The binder covers a broad surface of a bacterial NAD(P)H-hydrate dehydratase: two exposed strand edges and a stretch of largely hydrophobic helix faces, bordered by charged side chains.

Target sequence: MGPGLGLHRYELVKTCLQSKWPLVLDADALTLLAEHSAECESLLKARESTPTVLTPHPKEAARLLGTSVEEVESDRFAAVQKLSERFHCYLVLKGKGTCIRGPKGPTFVISQGDSGLAKGGSGDLLSGILGAILLQGMTAQQAILLSVYLHGRASELLTQRTGTARSSLPSEIACELSTALKELEP

Starting design, an 89-residue minibinder: GSSFRTLKLKVEVYDDDGAEDFEFNVPDFEEFLEKQLEFFEKMKEIQNSDDDEDDIEELLEVLEEQEEFLKKYNGGGVKFKPVIVLNFN

A model of the two together, with the target as the first chain:
């Protein structure tokens, strides 16, 4: 067993946790966070005011909590509260009625979205939208709420145009982002 | 100069019979978003590369490019900062 991809990938995650940059963690970055949770909790606590956003789906959330998917799904609000408090960060718990909670404050629910978001690559699109909006100088909470809304609403708009969510591609959803944005203008 | 747009969003709050209203003041978003998605795609390609010896250095190079791009927008009292997205598989 030489230096595996997991050790190199964890070195990348750890280096980013030690940086001054806002950070979005998804996919296997979350798996590595769960596998190294004691060290990562300390590193995340040290980041305090620098925004960190975790975007787990329920199975990833269960790994982070050391529990079952069934327990996460039985009370998604409790799960997102435990995660945000334990890891001192912003949580986006993906699912029907996406739950959003920071280290303090209330839990928000964004209901926009449809089954078009269940396709491969949809999480990458959400992470990119988050990254782009976090750049804009609004608060982290505002950026996350707007990002999750736009992502979900863009999928709904595509479904309305095509008549089905089954064929939705992330690139097609991305093309609806400007329309979703325009709907929010007075 | 900058043209800002006001956006309004109502968001449901758990354990409350109400919702919170959010107002956003954003710069011209459409051109900006496309370029930023390109940066994050580059970041993902680095993260998933078969040759991972230089991933940290390559990531820092993308962040430098992103920061240089963002300087074009930093003239109006708004400070745009690079963001790292880690989403490898």
């Amino acid at each position: 067993m030489g230096p595996g991809l997991g050790l190199h990938r964890y070195e990348l995650v750890k280096t980013c946790l030690q940086s001054k940059w806002p950070l979005v963690l998804d996919a296997d970055a979350l798996t590595l966070l769960a596998e190294h949770s004691a060290e990562c909790e300390s590193l995340l606590k040290a980041r305090e005011s620098t925004p960190t956003v975790l975007t787990p789906h329920p199975k990833e959330a269960a790994r982070l909590l050391g529990t079952s998917v069934e327990e996460v799904e039985s009370d998604r609000f409790a799960a997102v509260q435990k995660l945000s408090e334990r890891f001192h960060c912003y949580l986006v718990l993906k699912g029907k009625g996406t739950c959003i909670r920071g280290p303090k404050g209330p839990t928000f629910v964004i209901s926009q979205g449809d089954s078009g978001l269940a396709k491969g690559g949809s999480g990458d699109l959400l992470s990119g939208i988050l990254g782009a909006i976090l750049l804009q100088g609004m608060t982290a909470q505002q950026a996350i709420l707007l990002s999750v809304y736009l992502h979900g609403r863009a999928s709904e708009l595509l479904t309305q145009r095509t008549g089905t969510a089954r064929s939705s591609l992330p690139s097609e959803i991305a093309c609806e982002l400007s329309t979703a944005l325009k709907e929010l203008e007075p | 100069g900058s043209s800002f747009r006001t956006l309004k969003l109502k968001v449901e709050v758990y354990d409350d019979d109400g919702a919170e209203d959010f107002e956003f003041n954003v710069p011209d978003f459409e051109e900006f978003l496309e370029k930023q998605l390109e940066f994050f795609e580059k970041m993902k390609e680095i993260q998933n590369s078969d040759d991972d010896e230089d991933d940290i250095e390559e990531l820092l190079e993308v962040l430098e490019e992103q920061e240089e791009f963002l300087k074009k927008y930093n003239g109006g009292g708004v400070k745009f900062k690079p963001v790292i997205v880690l989403n490898f598989n």

Every structure and change in binding described here is a prediction, not a measurement. Each candidate mutates the best design so far and is compared with it.

## Candidate 1

What's the likely effect of Val78Thr? No real change in binding is predicted. This binder loop position goes from grazing target Gln136 and Gly137 to resting against Gln136. Threonine is close to valine in size, which may explain the tolerance.

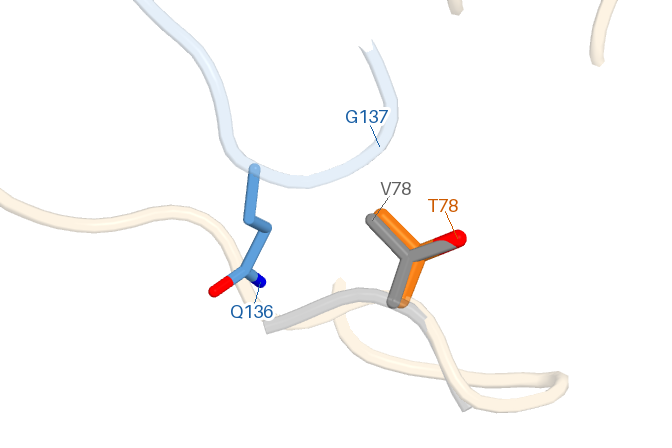
Val78Thr, with the old side chain gray, the new one orange and target Gln136 and Gly137 blue. Throughout, dashed lines are the polar contacts of just the one model drawn; only those that persist from model to model count as bonds in the text.

## Candidate 2

Does Gln47Ala favour binding or disfavour it? Neither, the prediction suggests. In the binder's first helix, alanine gives up a backbone hydrogen bond with target Arg9 and only brushes Arg9 and Leu12, so that bond seems dispensable.

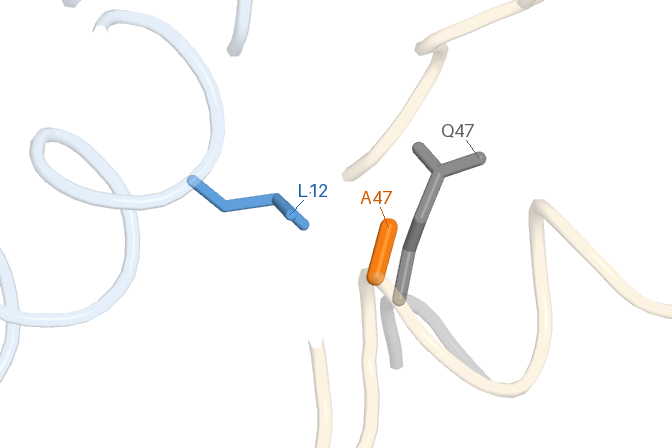
Gln47Ala beside target Leu12.

## Candidate 3

What's the binding outcome of Phe32Glu? No meaningful shift is computed. The first-helix ring lies against target Gln136, whereas glutamate finds no lasting partner. New packing elsewhere, including binder Phe40 against target Leu135, may compensate.

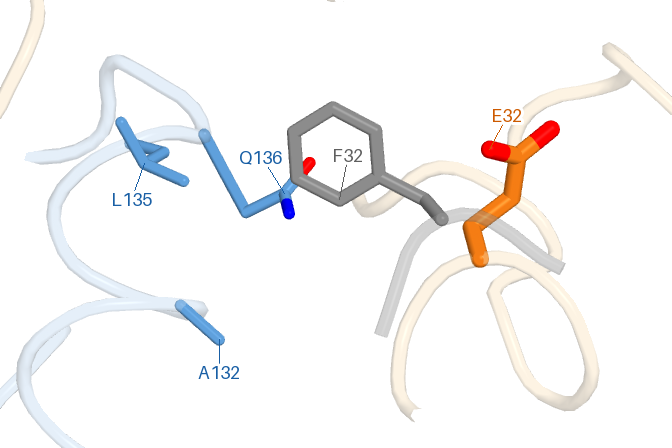
Phe32Glu with target Ala132, Leu135 and Gln136.

## Candidate 4

Does Ile84Tyr disrupt the binder's association with the target? Yes, severely, in the model. This third-strand position keeps its backbone bonds to target Pro22 and Val24 and its packing with Cys16 and Leu23, but loses Trp21. The bulky, polar-tipped ring probably fits this hydrophobic patch poorly.

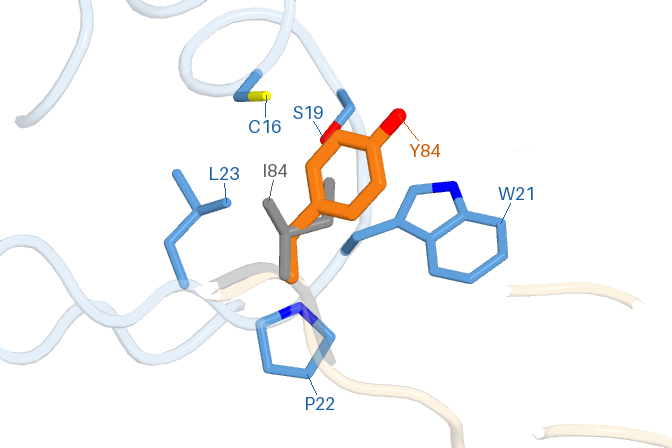
Ile84Tyr among target Cys16, Trp21 and Leu23.

## Candidate 5

What do Arg5Gly, Glu20Gln and Pro82Leu do to the strength of the complex? They are predicted to weaken it. Glycine removes the first strand's salt bridge to target Glu185, while the other two positions still meet target Phe108 and Trp21, respectively. A more flexible backbone may contribute, but no single mutation can be blamed.

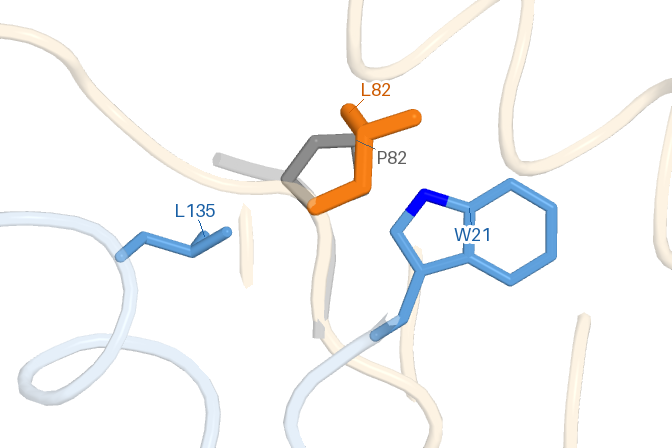
Pro82Leu with target Trp21 and Leu135.

## Candidate 6

What's the likely effect of Arg5Asn? Predicted binding hardly changes. Asparagine also gives up the salt bridge to target Glu185, so that loss alone is unlikely to explain the previous result.

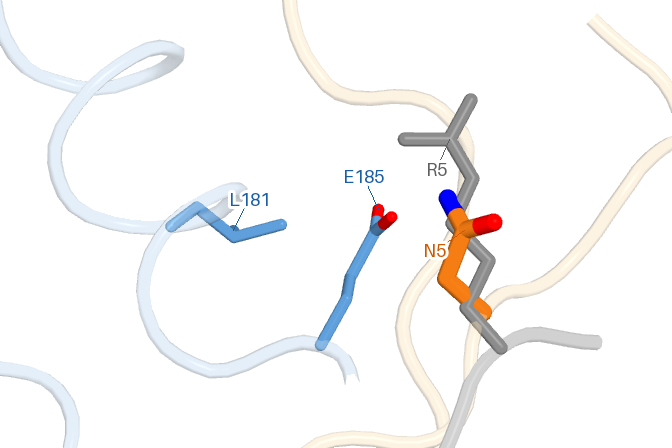
Arg5Asn near target Leu181 and Glu185.

## Candidate 7

Do Leu9Arg, Phe24Asn and Val83Ile favour binding or disfavour it? The prediction is that they strongly disfavour it. On the binder's first two strands, position 9 loses target Tyr149, and position 24 loses target Met138, Gln142 and Leu146. Binder Ile83 retains most of valine's contacts, but the binder shifts on the target. Replacing hydrophobic anchors with polar groups is a plausible cause, though neither swap is tested alone.

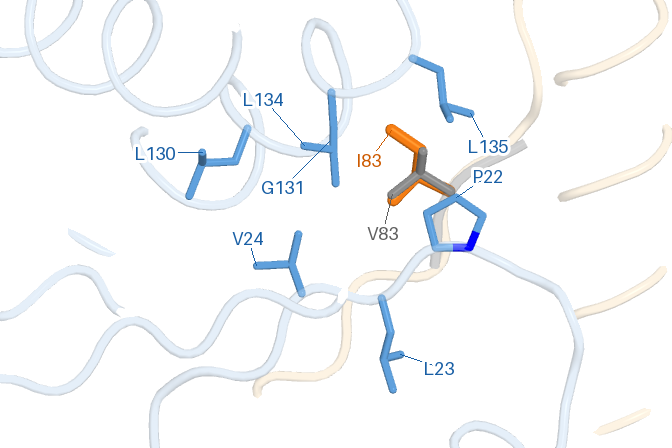
Val83Ile among target Pro22, Gly131, Leu134 and Leu135.

## Candidate 8

What's the binding outcome of Val85Tyr? No meaningful shift is expected. This third-strand position stays against target Val24 and Ser127 and adds a hydrogen bond to Asp124. The binder's first helix both gains and loses contacts, perhaps evening things out.

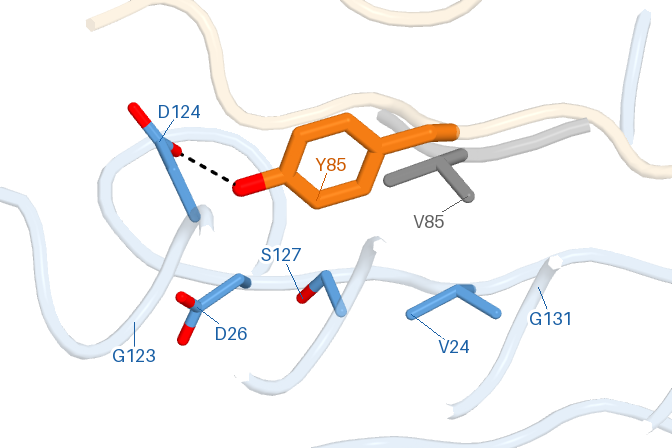
Val85Tyr with target Val24, Asp124 and Ser127.

## Candidate 9

Does Pro27Val disrupt association with the target? No, modelled association is promoted, and this replaces the starting design as the best design so far. The second-strand position keeps touching target Gln136 and gains a backbone hydrogen bond to it, plausibly because valine has the amide hydrogen that proline lacks. Binder Glu30 also gains a hydrogen bond to target Ser178.

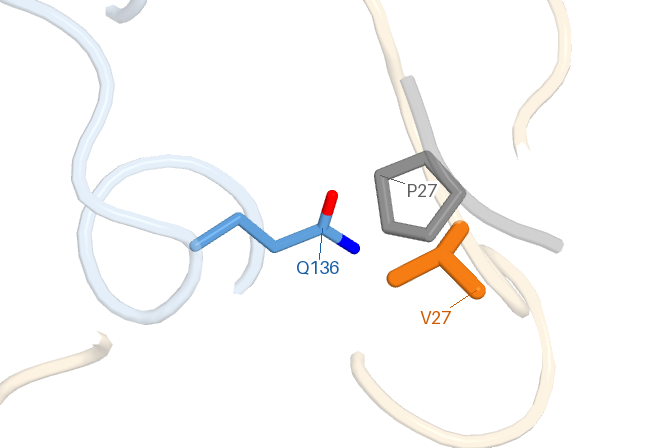
Pro27Val beside target Gln136.

## Candidate 10

What does Phe80Ile do to the strength of the complex? It weakens it, by prediction. Both loop side chains meet target Leu135 and Gln136, but binder Gln36 loses its packing with target Leu135, and binder Lys81 its backbone bond to the same residue. The flat ring may support this loop better than a branched side chain.

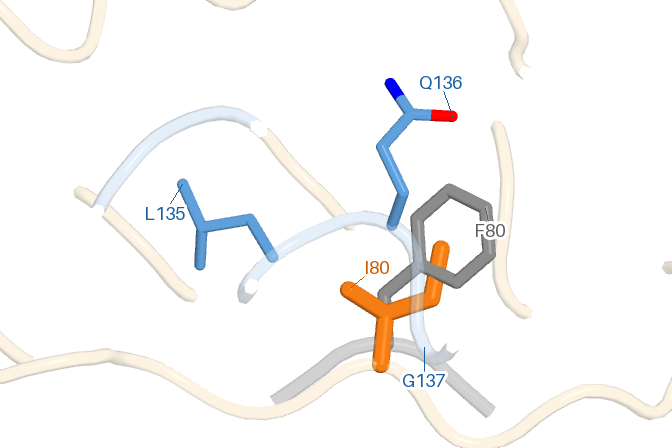
Phe80Ile with target Leu135, Gln136 and Gly137.

## Candidate 11

What's the likely effect of Arg5Glu, Ile84Leu and Asn87His? A loss in binding is predicted. Binder Glu5 puts a like charge beside target Glu185, replacing the salt bridge. Binder Leu84 keeps isoleucine's partners, and His87 keeps a hydrogen bond to target Asp124 while adding packing. Repulsion or leucine's different shape could be responsible.

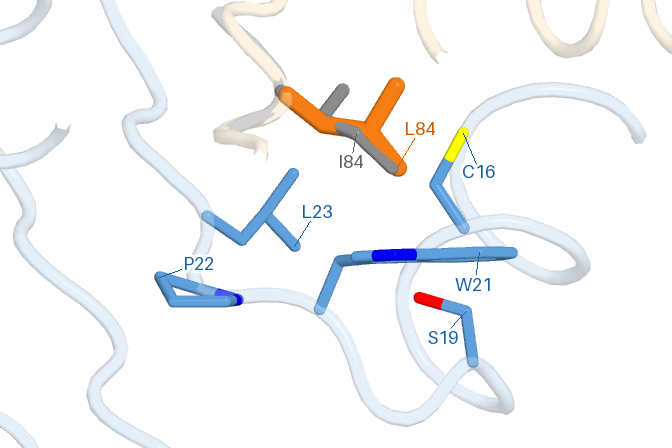
Ile84Leu among target Cys16, Trp21 and Leu23.

## Candidate 12

Does Phe22Val favour binding or disfavour it? It is computed to disfavour it. The second-strand ring covers target Phe108 and Leu145, whereas valine holds no lasting contact. It is probably too short to reach this hydrophobic patch.

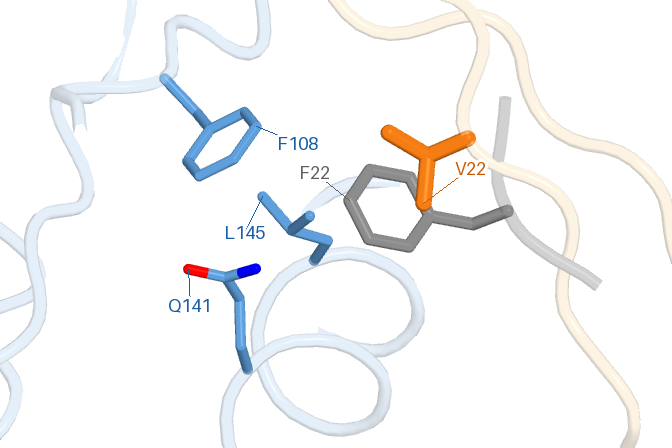
Phe22Val with target Phe108 and Leu145.

## Candidate 13

What's the binding outcome of Gln47Tyr? The model shows no meaningful shift. Tyrosine trades the backbone bond with target Arg9 for packing against Arg9, Leu12 and Leu32. Meanwhile, binder Phe88 loses packing with target Arg9, Val13 and Asp28, suggesting that the rings compete for space.

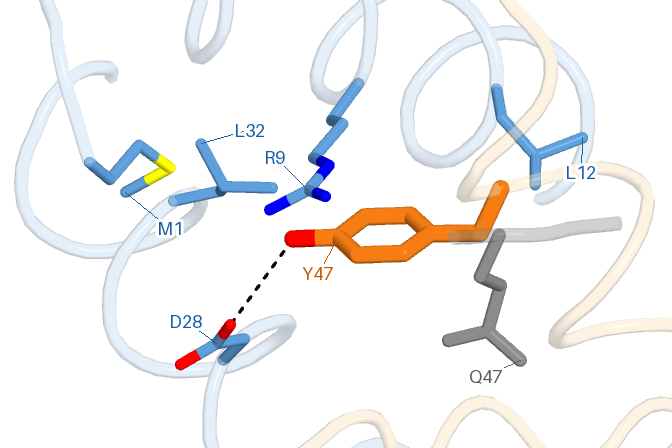
Gln47Tyr with target Arg9, Leu12 and Leu32.

## Candidate 14

Do Leu63Asp, Phe80Leu and Phe88Met disrupt association with the target? Yes, predicted association falls sharply. Binder Asp63, in the second helix, stays against target Trp21 and adds a hydrogen bond to it. Both loop positions keep their partners, though binder Lys81 loses its bond to target Leu135. These contacts don't explain so large a loss, but placing a charge in hydrophobic surroundings may contribute.

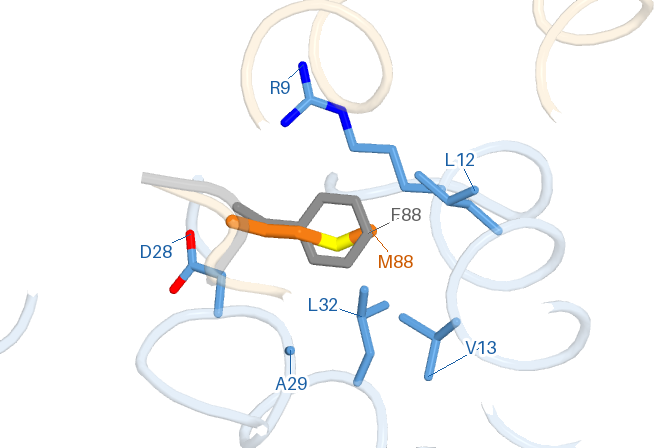
Phe88Met among target Arg9, Val13, Asp28 and Leu32.

## Candidate 15

What do Tyr14Glu, Phe80Ile and Phe88Ile do to the strength of the complex? They are expected to weaken it. Binder Glu14 preserves the loop's contacts with target Phe77 and Thr107, while binder Ile88 no longer reaches target Val13 or Leu32. Phe80Ile keeps its partners, but is unfavourable alone and could account for the decline.

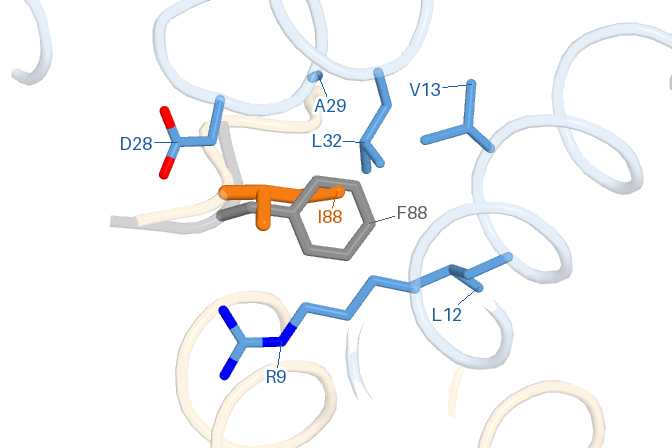
Phe88Ile among target Arg9, Val13, Ala29 and Leu32.

## Candidate 16

What's the likely effect of Tyr14Pro, Gln36Gly and Ile56Glu? A gain in binding is predicted, and all three join Pro27Val in the best design so far. Proline keeps target Phe77 and exchanges Thr107, including its backbone bond, for packing with Val109. In the first helix, glycine largely withdraws from target Ala132 and Leu135, while binder Phe39 gains contact with the latter. In the second helix, glutamate stays against target Thr15 and adds a hydrogen bond, which may suit that polar side chain.

No mutation can be credited individually. Binder Lys81 loses its bond to target Leu135 here too, so that bond appears inessential.

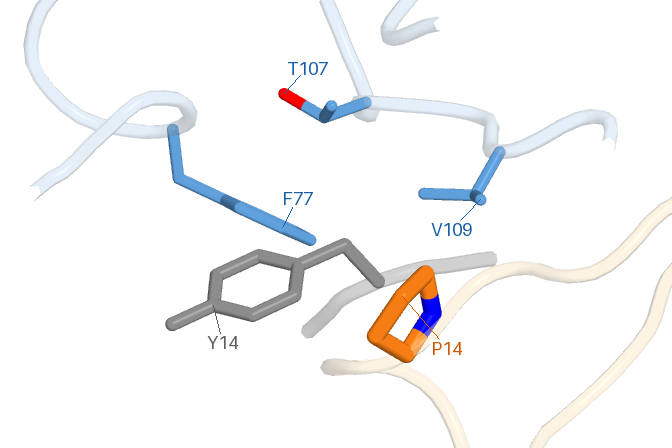
Tyr14Pro with target Phe77, Thr107 and Val109.

## Candidate 17

Do Arg5Glu, Asn87His and Phe88Ile favour binding or disfavour it? Neither, according to the prediction, and they are not kept. Binder Glu5 again faces target Glu185, and binder Ile88 loses target Leu12, Val13 and Leu32. Binder His87 adds hydrogen bonds to target Asp26 and Ser127, possibly offsetting those costs. Since Arg5Glu and Asn87His are tolerated here, suspicion in candidate 11 falls on Ile84Leu, although the backgrounds differ.

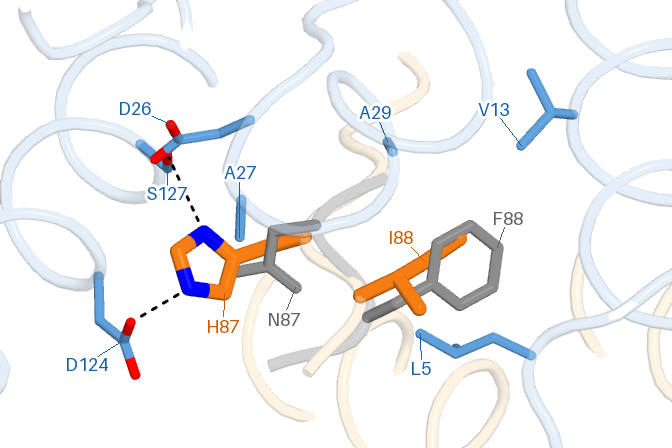
Phe88Ile and Asn87His with target Val13, Asp26, Asp124 and Ser127.

## What this target wants

The best design overall is candidate 16, carrying Tyr14Pro, Pro27Val, Gln36Gly and Ile56Glu. It is predicted to bind far better than the start, with a confidently modelled interface.

Final sequence: GSSFRTLKLKVEVPDDDGAEDFEFNVVDFEEFLEKGLEFFEKMKEIQNSDDDEDDEEELLEVLEEQEEFLKKYNGGGVKFKPVIVLNFN

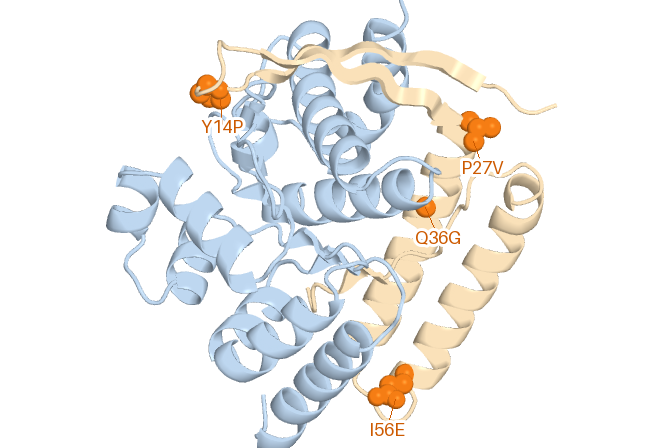
The final complex, with the target pale blue, the binder pale orange and side chains that differ from the start as orange spheres.

The predictions favour backbone pairing at both target strand edges, supported by hydrophobic packing. At one edge, binder Ile84 and Leu86 pair with target Pro22, Val24 and Asp26, and isoleucine appears the best fit tried at 84. At the other, binder Glu12 pairs with target Val109, while a large ring at binder position 22 covers target Phe108 and Leu145. On the binder, they also favour phenylalanine at 80, a residue such as valine whose backbone can bond at 27 and, on evidence from combined mutations, hydrophobic side chains at 9 and 24. Pro14, Gly36 and Glu56 are supported only as a set.

Binder positions 5, 32, 47, 78 and 85 tolerate the single mutations tried, and extra contacts there bring no predicted gain. The changes to avoid are tyrosine at 84, smaller branched side chains at 22 or 80 and, less certainly, charged or polar replacements at 9, 24 and 63.